# Substitutions in a minibinder against a Brevundimonas recombinase family protein

Target sequence: MSDKKPKRACIYAYTAQTCSPEVDKQVLACRAVALANDFAIEKTEIDGGRSGPNMIGRDGLARVLQAAEAGEFDTLIIKSLDRLGRDANVSASILVRLQMYRIQLVTADAGVISLEDAAVRMVEGAGALQRQARQ

Starting binder sequence: MDIIDELFELFDKKIEEKDYDFALFLFKILFHLVHSLAPDDREQFEEDFENMEELEYYAENGLNYADLLIKYKNKLKEYYEEIIN

Co-folded model of the target and the binder:
């Protein structure tokens, strides 16, 4: 049997709505992923209803990135890529910082995803949403 | 400061640190961001980057790609500046 230490996970959940059970559902989904993969949950951060599309005003996300820089966890679990934001530039900046801190990204929807693939998907997804919004 | 500008600055910092693997990651991200901003006619963009497969080949085979990477980053930055002006 391997003597490997379990990965240390941080959960991040986000909703634009105040006082919404949506973040609780996201946390439960992320906890299920951690259990299935034997991750040790070190931290859970939540942002709800107060943040714009950029990193400024997302205090929970700022704490996640600070903890990542400090080496407090090695795996970030989110429900889906769009929980990092709708703005492709902001989302790419977050993914670059996760790469800098050597953080593995896991989504409840798709499992482990490379940070390069996540960034490509977010850039392509943002373009599609912009075209739809113009209709 | 624009986030794309910040990523270009980080690229230069990583080149100074000789962290070429991270700089390559940054370039790939920047490429997709800038490519997504391009107008519908992307012919000039694709001509400027038609040899980008060399970067992937050199990186995958452990060859020195630093000079080529910097060359492509400079081209990408020029293209980005044309888009925003």
């Amino acid at each position: 049997m391997s003597d490997k230490k379990p990965k240390r996970a941080c959960i991040y959940a986000y909703t634009a709505q105040t006082c919404s059970p949506e973040v609780d559902k996201q946390v439960l989904a992320c906890r299920a992923v951690a259990l299935a993969n034997d991750f040790a949950i070190e931290k859970t951060e939540i942002d709800g209803g107060r943040s714009g599309p950029n990193m400024i005003g997302r205090d929970g996300l700022a704490r996640v990135l600070q903890a990542a820089e400090a080496g407090e966890f090695d795996t970030l679990i989110i429900k889906s890529l769009d929980r990092l934001g709708r703005d492709a530039n902001v989302s790419a900046s977050i993914l670059v910082r996760l790469q800098m801190y050597r953080i593995q990204l896991v989504t409840a929807d798709a499992g482990v995803i490379s940070l390069e693939d996540a960034a490509v998907r977010m850039v392509e997804g943002a373009g599609a949403l912009q075209r739809q919004a113009r209709q | 400061m624009d986030i794309i500008d910040e990523l270009f600055e980080l690229f230069d910092k990583k080149i100074e640190e000789k962290d070429y693997d991270f700089a390559l990651f940054l370039f790939k991200i920047l490429f997709h961001l800038v490519h997504s901003l391009a107008p519908d006619d992307r012919e000039q963009f694709e001509e400027d980057f038609e040899n980008m497969e060399e970067l992937e080949y050199y990186a995958e085979n452990g060859l020195n790609y630093a000079d080529l990477l910097i060359k492509y980053k400079n081209k990408l930055k020029e293209y980005y500046e044309e888009i925003i002006n």

All structures and outcomes described here came from computational prediction, and none was measured in the laboratory.

## L26->T

With L26->T in binder helix 2, the predicted complex appeared less stable than that of the template (the best design so far, here the starting sequence). Neither leucine nor the smaller, more polar threonine yielded a reliable binding arrangement, so no contact could explain the difference.

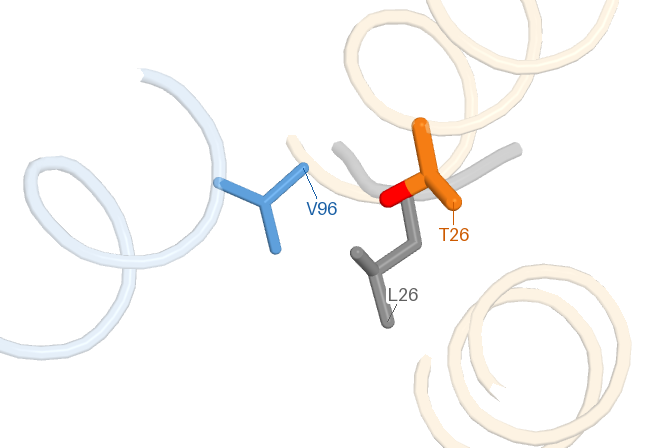
L26->T near target V96, with the old side chain in gray, the new one in orange and target residues in blue. Here and below, any dashes link polar atoms that lie close in one sampled model; only those that persist from model to model count as bonds in the text.

## I4->T/I29->Y

The I4->T/I29->Y pair was predicted to be neutral for binding. The template could not be placed with confidence, but in the mutant Y29, in helix 2, hydrogen-bonded to the backbone of target A92 and lay against target A92, L95, V96, A119 and V123. T4, in helix 1, made no consistent contact. Although the ring found a nonpolar surface, the pair brought no net gain and was not kept.

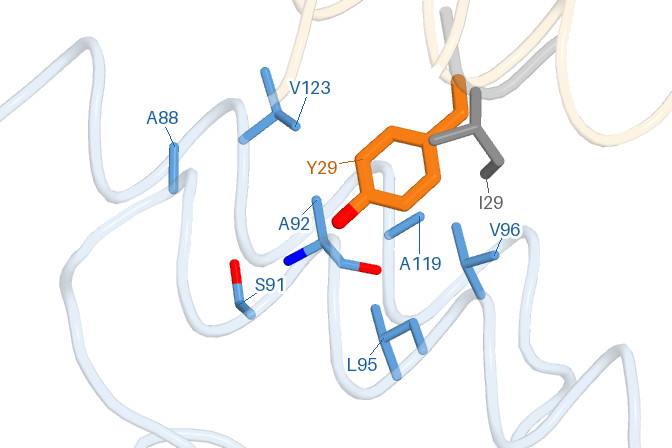
I29->Y with target residues including A92, L95, V96, A119 and V123.

## L7->S

Predicted affinity after L7->S stood about level with that of the template. The small, polar serine in helix 1 formed no lasting contact with the target, and the original leucine had no dependable placement for comparison. L7 was retained.

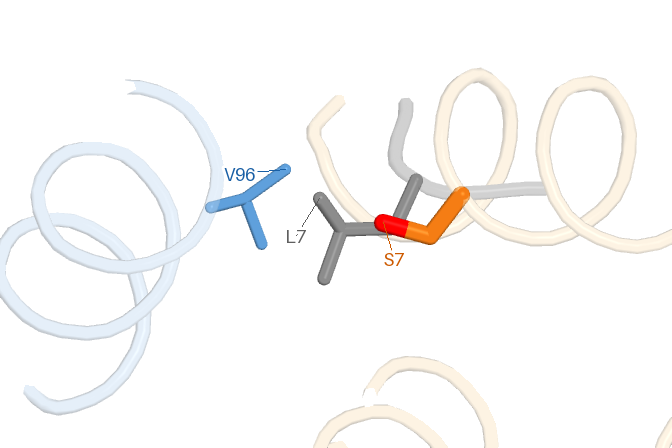
L7->S near target V96.

## I3->L/L10->E

The I3->L/L10->E mutant performed worse than the template in the prediction. One substitution moved a side-chain branch in helix 1, and the other replaced a nonpolar residue in that helix with an acid. Neither design docked convincingly, and the two effects could not be separated.

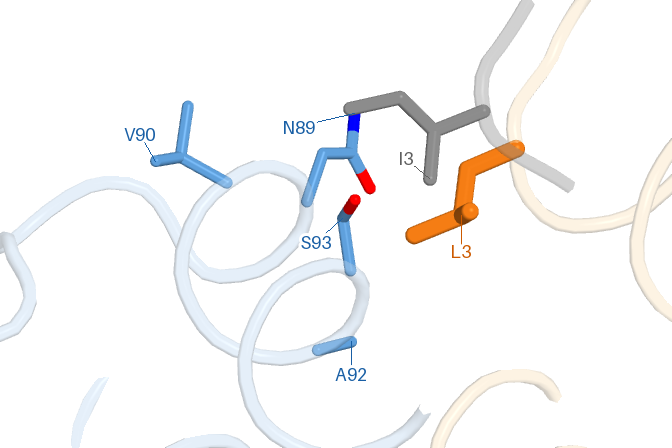
I3->L near target N89, V90, A92 and S93.

## I29->D

I29->D hurt predicted binding, and the interface remained unresolved. Given the nonpolar target residues that surrounded tyrosine at this position, aspartate may have been disfavored by the cost of burying a charge.

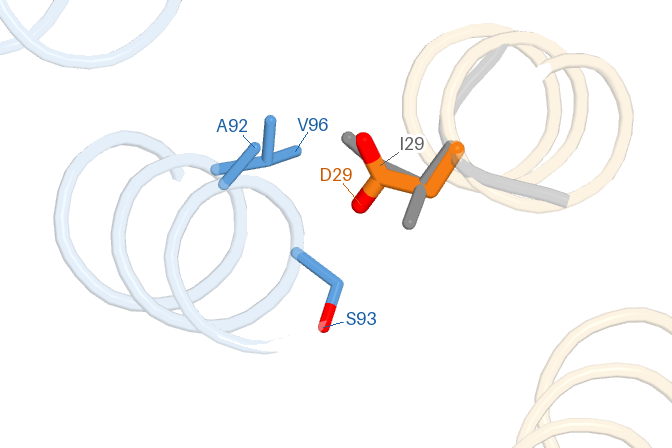
I29->D near target A92, S93 and V96, with the old binder superimposed on the new pose.

## F25->L/L33->F

Carrying F25->L/L33->F, the modelled complex appeared less stable than the template's. The pair removed an aromatic ring from one position in helix 2 and added one two turns later. With neither design reliably placed, the loss could not be traced to a contact or to either substitution.

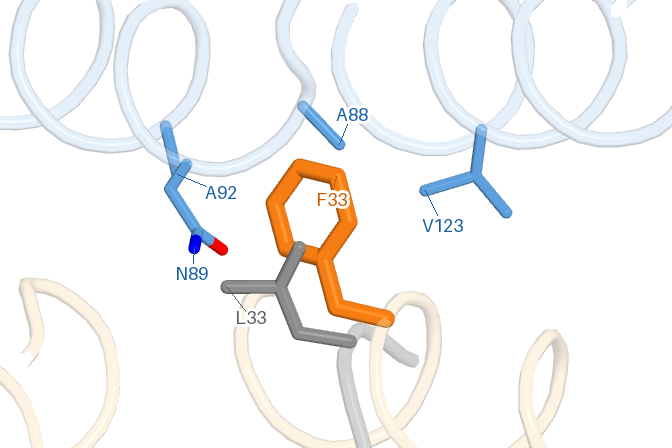
L33->F near target A88, N89, A92 and V123.

## I3->V

I3->V appeared to boost predicted binding, and the mutant became the template. The binder now adopted a defined position, with V3 in helix 1 resting against target N89. Valine keeps the beta branch of isoleucine but is one carbon shorter, which may have let this end of the helix fit more closely.

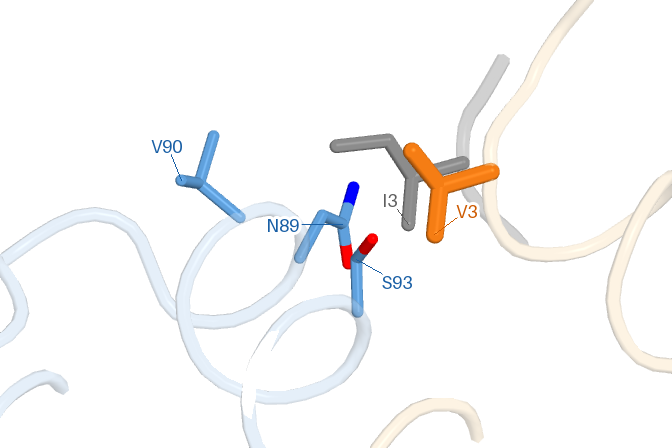
I3->V with target N89, V90 and S93.

## L10->S/F22->Q

Predicted affinity after L10->S/F22->Q fell far below that of the template. F22, in helix 2, had covered target V96, Q99 and M100, while L10 had only grazed target V96 and M100. With both made polar, the binder lost its defined position. The pair probably removed nonpolar cover from this patch, although neither substitution was tested alone.

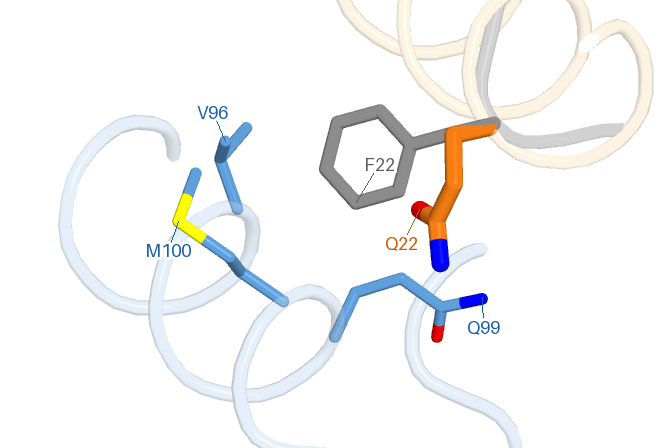
F22->Q near target V96, Q99 and M100, with the mutant superimposed on the earlier design's pose.

## I4->P/L7->I

In the prediction, the I4->P/L7->I mutant performed far better than the template and replaced it. Local contacts scarcely changed: P4, like I4, only brushed target N89, and I7, like L7, lay against target V96. Elsewhere, binder H35 gained a hydrogen bond to target E124, and binder F22 lost its contact with target V96. Proline is often tolerated near the start of a helix, and the pair may have subtly adjusted how the binder sat.

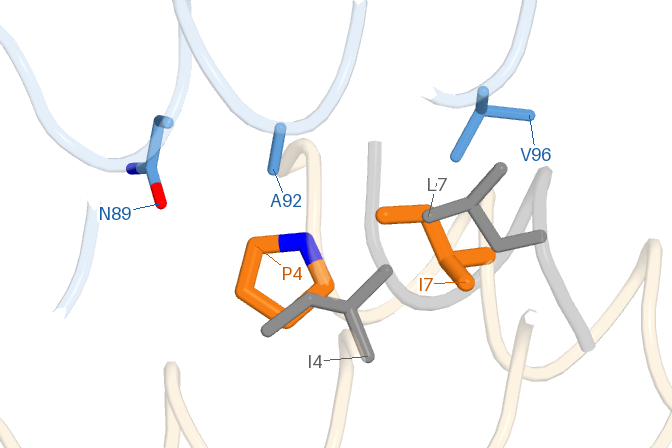
I4->P/L7->I with target N89, A92 and V96.

## V3->H

V3->H greatly weakened predicted binding. Histidine did not maintain the contact that valine had made with target N89, and the hydrogen bond from binder H35 to target E124 also disappeared. The larger, polar ring probably fitted poorly, with effects reaching across the interface.

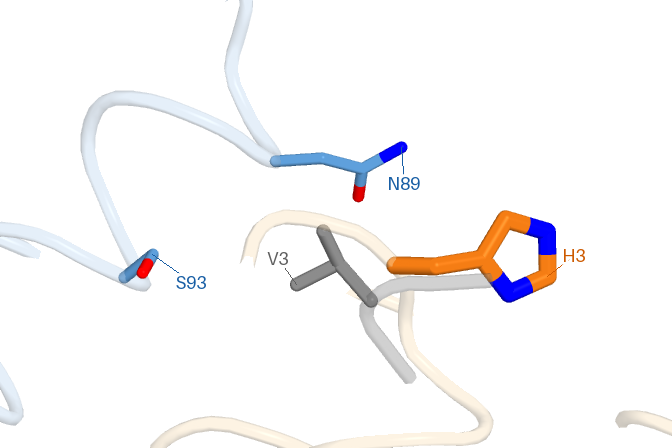
V3->H near target N89 and S93.

## F25->Y

With F25->Y, the predicted complex appeared much less stable than the template's. F25 had packed against target L95, V96, Q99 and L115. Tyrosine kept the Q99 and L115 contacts and hydrogen-bonded to the backbone of target L95, but no longer packed against L95 or V96. Accommodating the hydroxyl seemingly cost more in nonpolar packing than the new bond returned.

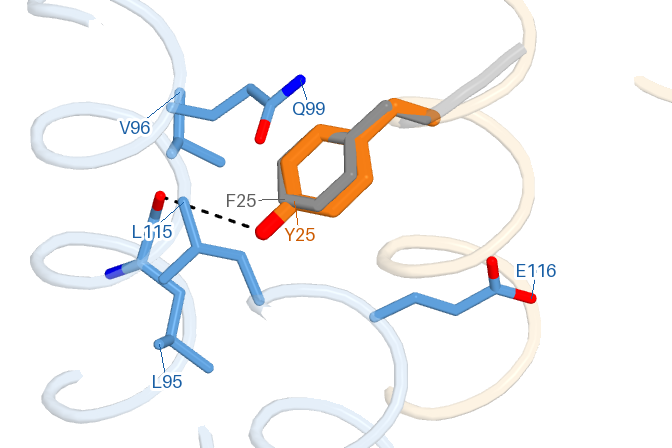
F25->Y with target L95, V96, Q99, L115 and E116.

## V3->K/K28->F

The V3->K/K28->F pair was predicted to compromise binding severely. K28, in helix 2, had lain against target E116 and formed a salt bridge with it. The mutant docked differently, with F28 against target A88 and N89, and K3 lacked the contact valine had made with target N89. Losing either original interaction could have contributed.

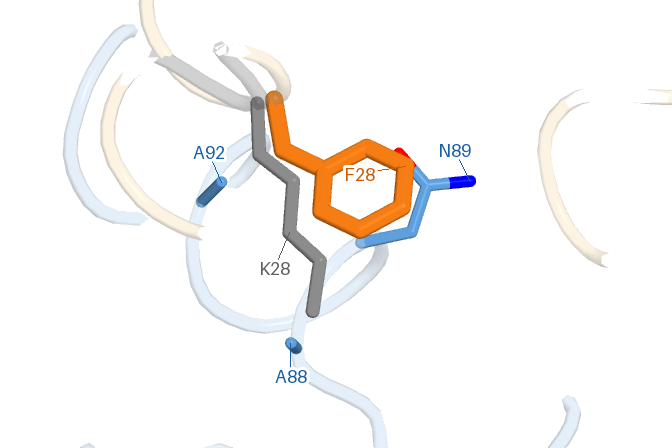
K28->F with target A88, N89 and A92, with the old binder superimposed on the new pose.

## K28->G

Predicted affinity after K28->G stood far below that of the template. Glycine removed both the packing and the salt bridge with target E116 and offered no contact in return. This single substitution supported a role for the lysine, although glycine may also have destabilized helix 2.

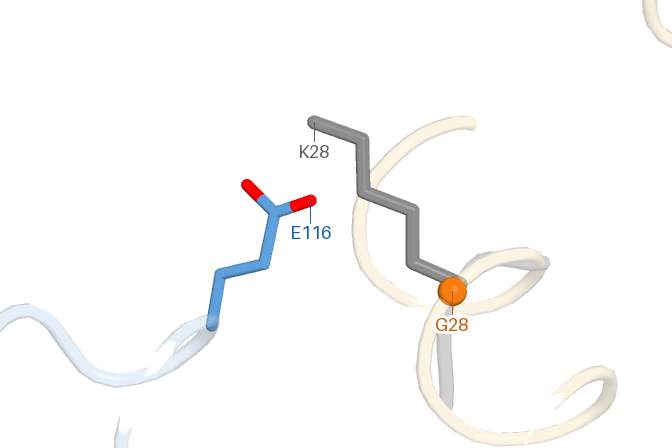
K28->G near target E116.

## V3->R/H35->Q

The V3->R/H35->Q mutant was predicted to perform far worse than the template. R3 kept the contact with target N89 and also reached target S93. In helix 2, however, Q35 lost both the packing and the hydrogen bond that H35 had made with target E124. That loss was a plausible cause, but a penalty from the long, charged arginine could not be excluded.

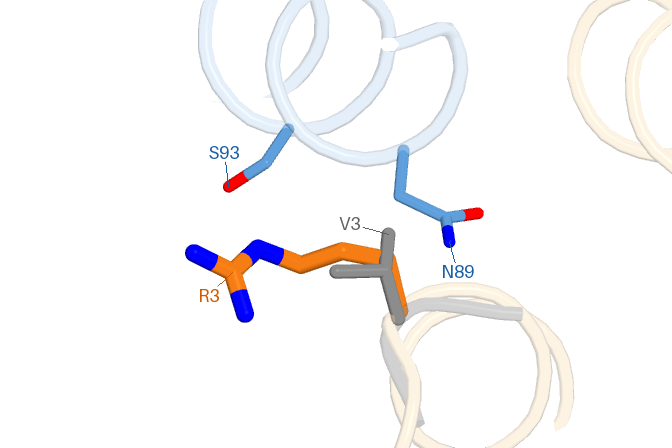
V3->R with target N89 and S93.

## I29->M

I29->M greatly hurt predicted binding. I29 had packed against target A92, whereas the methionine mutant could not be docked reliably. Size alone was an unlikely cause, since tyrosine had been tolerated in an earlier double mutant. The flexible methionine may have defined the packing less well than the branched isoleucine.

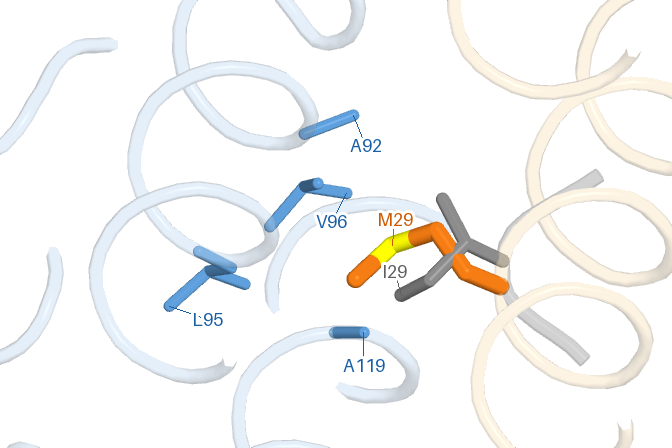
I29->M near target A92, L95, V96 and A119.

## P4->Y

Carrying P4->Y, the modelled complex appeared much less stable than the template's. Both residues made only glancing contact with target N89, so local packing did not explain the drop. The hydrogen bond from binder H35 to target E124 was lost, suggesting an indirect effect, perhaps through the backbone at the start of helix 1.

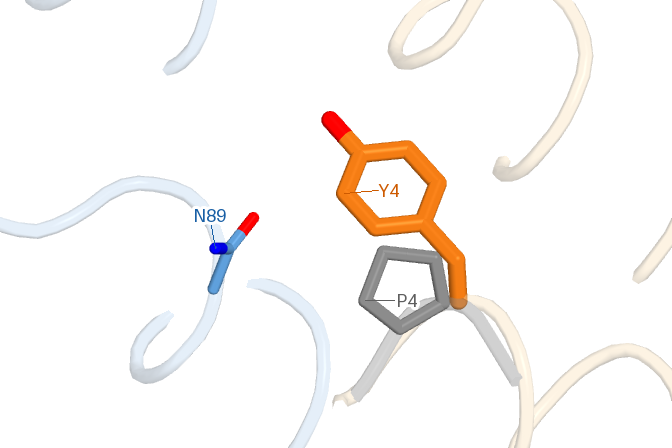
P4->Y near target N89.

## I7->L

The I7->L reversion appeared to compromise predicted binding. Both isomers packed against target V96, so the contacts did not distinguish them, and a finer difference in shape may have been responsible. Because P4 was retained, this mutant indicated that isoleucine accounted for at least part of the earlier gain from I4->P/L7->I.

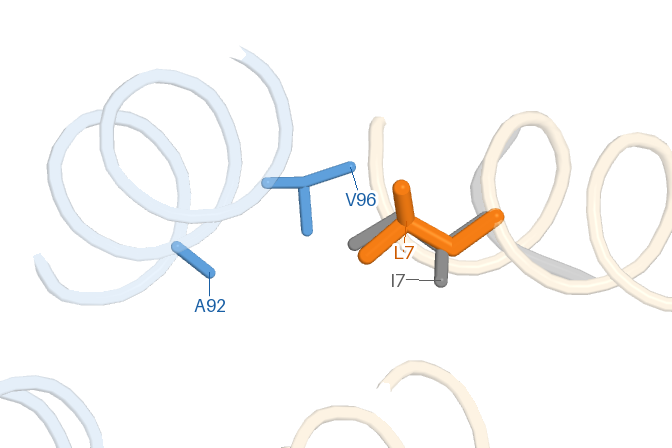
I7->L with target A92 and V96.

## L33->V

Predicted affinity after L33->V dropped far below that of the template. L33 had packed against target A88, A92 and V123, while valine only skimmed target N89 and V123. The binder shifted, bringing its P4 against target N89 and breaking the hydrogen bond between its H35 and target E124. Valine was probably too short to span this nonpolar patch.

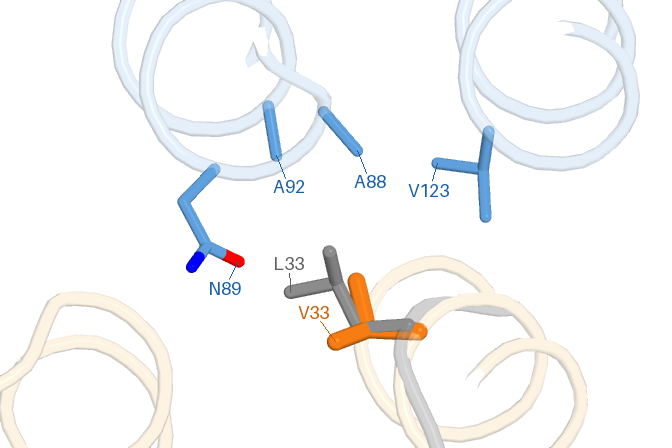
L33->V with target A88, N89, A92 and V123.

## H32->R/F45->Y

The H32->R/F45->Y mutant performed better than the template in the prediction and was adopted. H32, in helix 2, had packed against target V120, V123 and E124 and hydrogen-bonded to E124. R32 lay along target A119, V120 and V123 and formed a salt bridge with E124. In helix 3, F45 had made no consistent contact, but Y45 hydrogen-bonded to the same glutamate, while binder H35 lost its bond to it. The new partners together probably suited the carboxylate better, though their contributions were not separated.

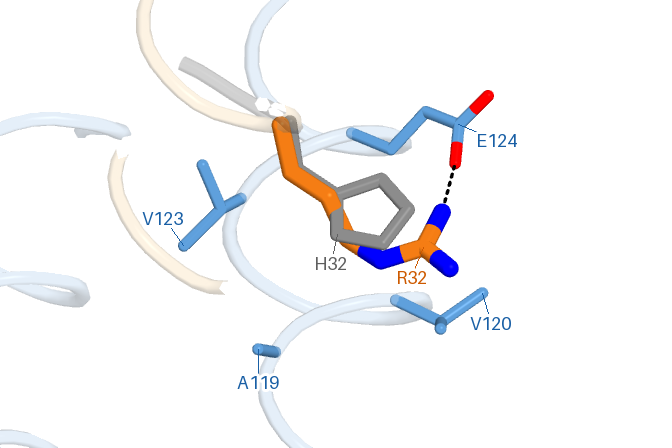
H32->R with target A119, V120, V123 and E124.

## Best design and features favored by the target

The best design carried I3->V/I4->P/L7->I/H32->R/F45->Y. It had a confidently modelled interface and was predicted to bind far better than the starting sequence.

Final binder sequence: MDVPDEIFELFDKKIEEKDYDFALFLFKILFRLVHSLAPDDREQYEEDFENMEELEYYAENGLNYADLLIKYKNKLKEYYEEIIN

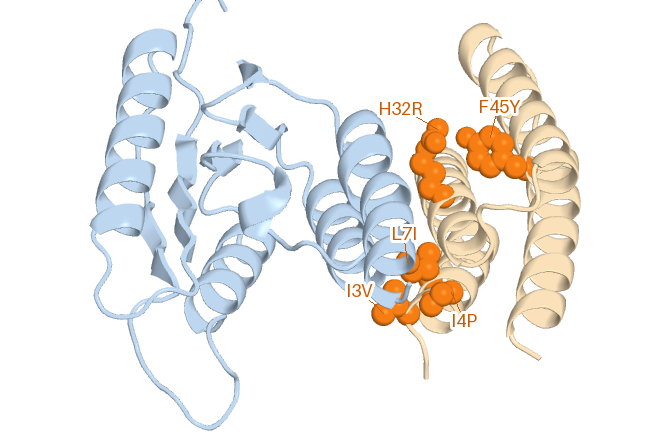
The whole final complex, with the target in pale blue, the binder in pale orange and side chains that differ from the start as orange spheres.

The predictions favored a nonpolar face on binder helix 2 laid across the target's helices. Phenylalanine at 25 covered target L95, V96, Q99 and L115, and branched isoleucine at 29 met target A92, L95 and V96. Leucine at 33 had the reach for target A88, N89, A92 and V123. Binder L26 added packing on target V96, F22 on target Q99 and M100, and L10 on target M100. In helix 1, compact V3 against target N89 was preferred, as were P4 and I7, although these two made no notable contact in the final model.

Beside this surface, the predictions favored complementary partners for two target glutamates: binder K28 for E116, and the cation of R32 together with the hydroxyl of Y45 for E124. Binder E56 remained close to the like-charged target E116, a possible repulsion that was not tested.

The predictions disfavored polar or charged replacements on the nonpolar face in most cases, including even an added hydroxyl at 25. They also disfavored methionine at 29, a shorter side chain at 33, tyrosine at 4 and removal of the lysine at 28. Every mutant with a large polar or charged residue at 3 was predicted to bind much more weakly, though only histidine was tested alone.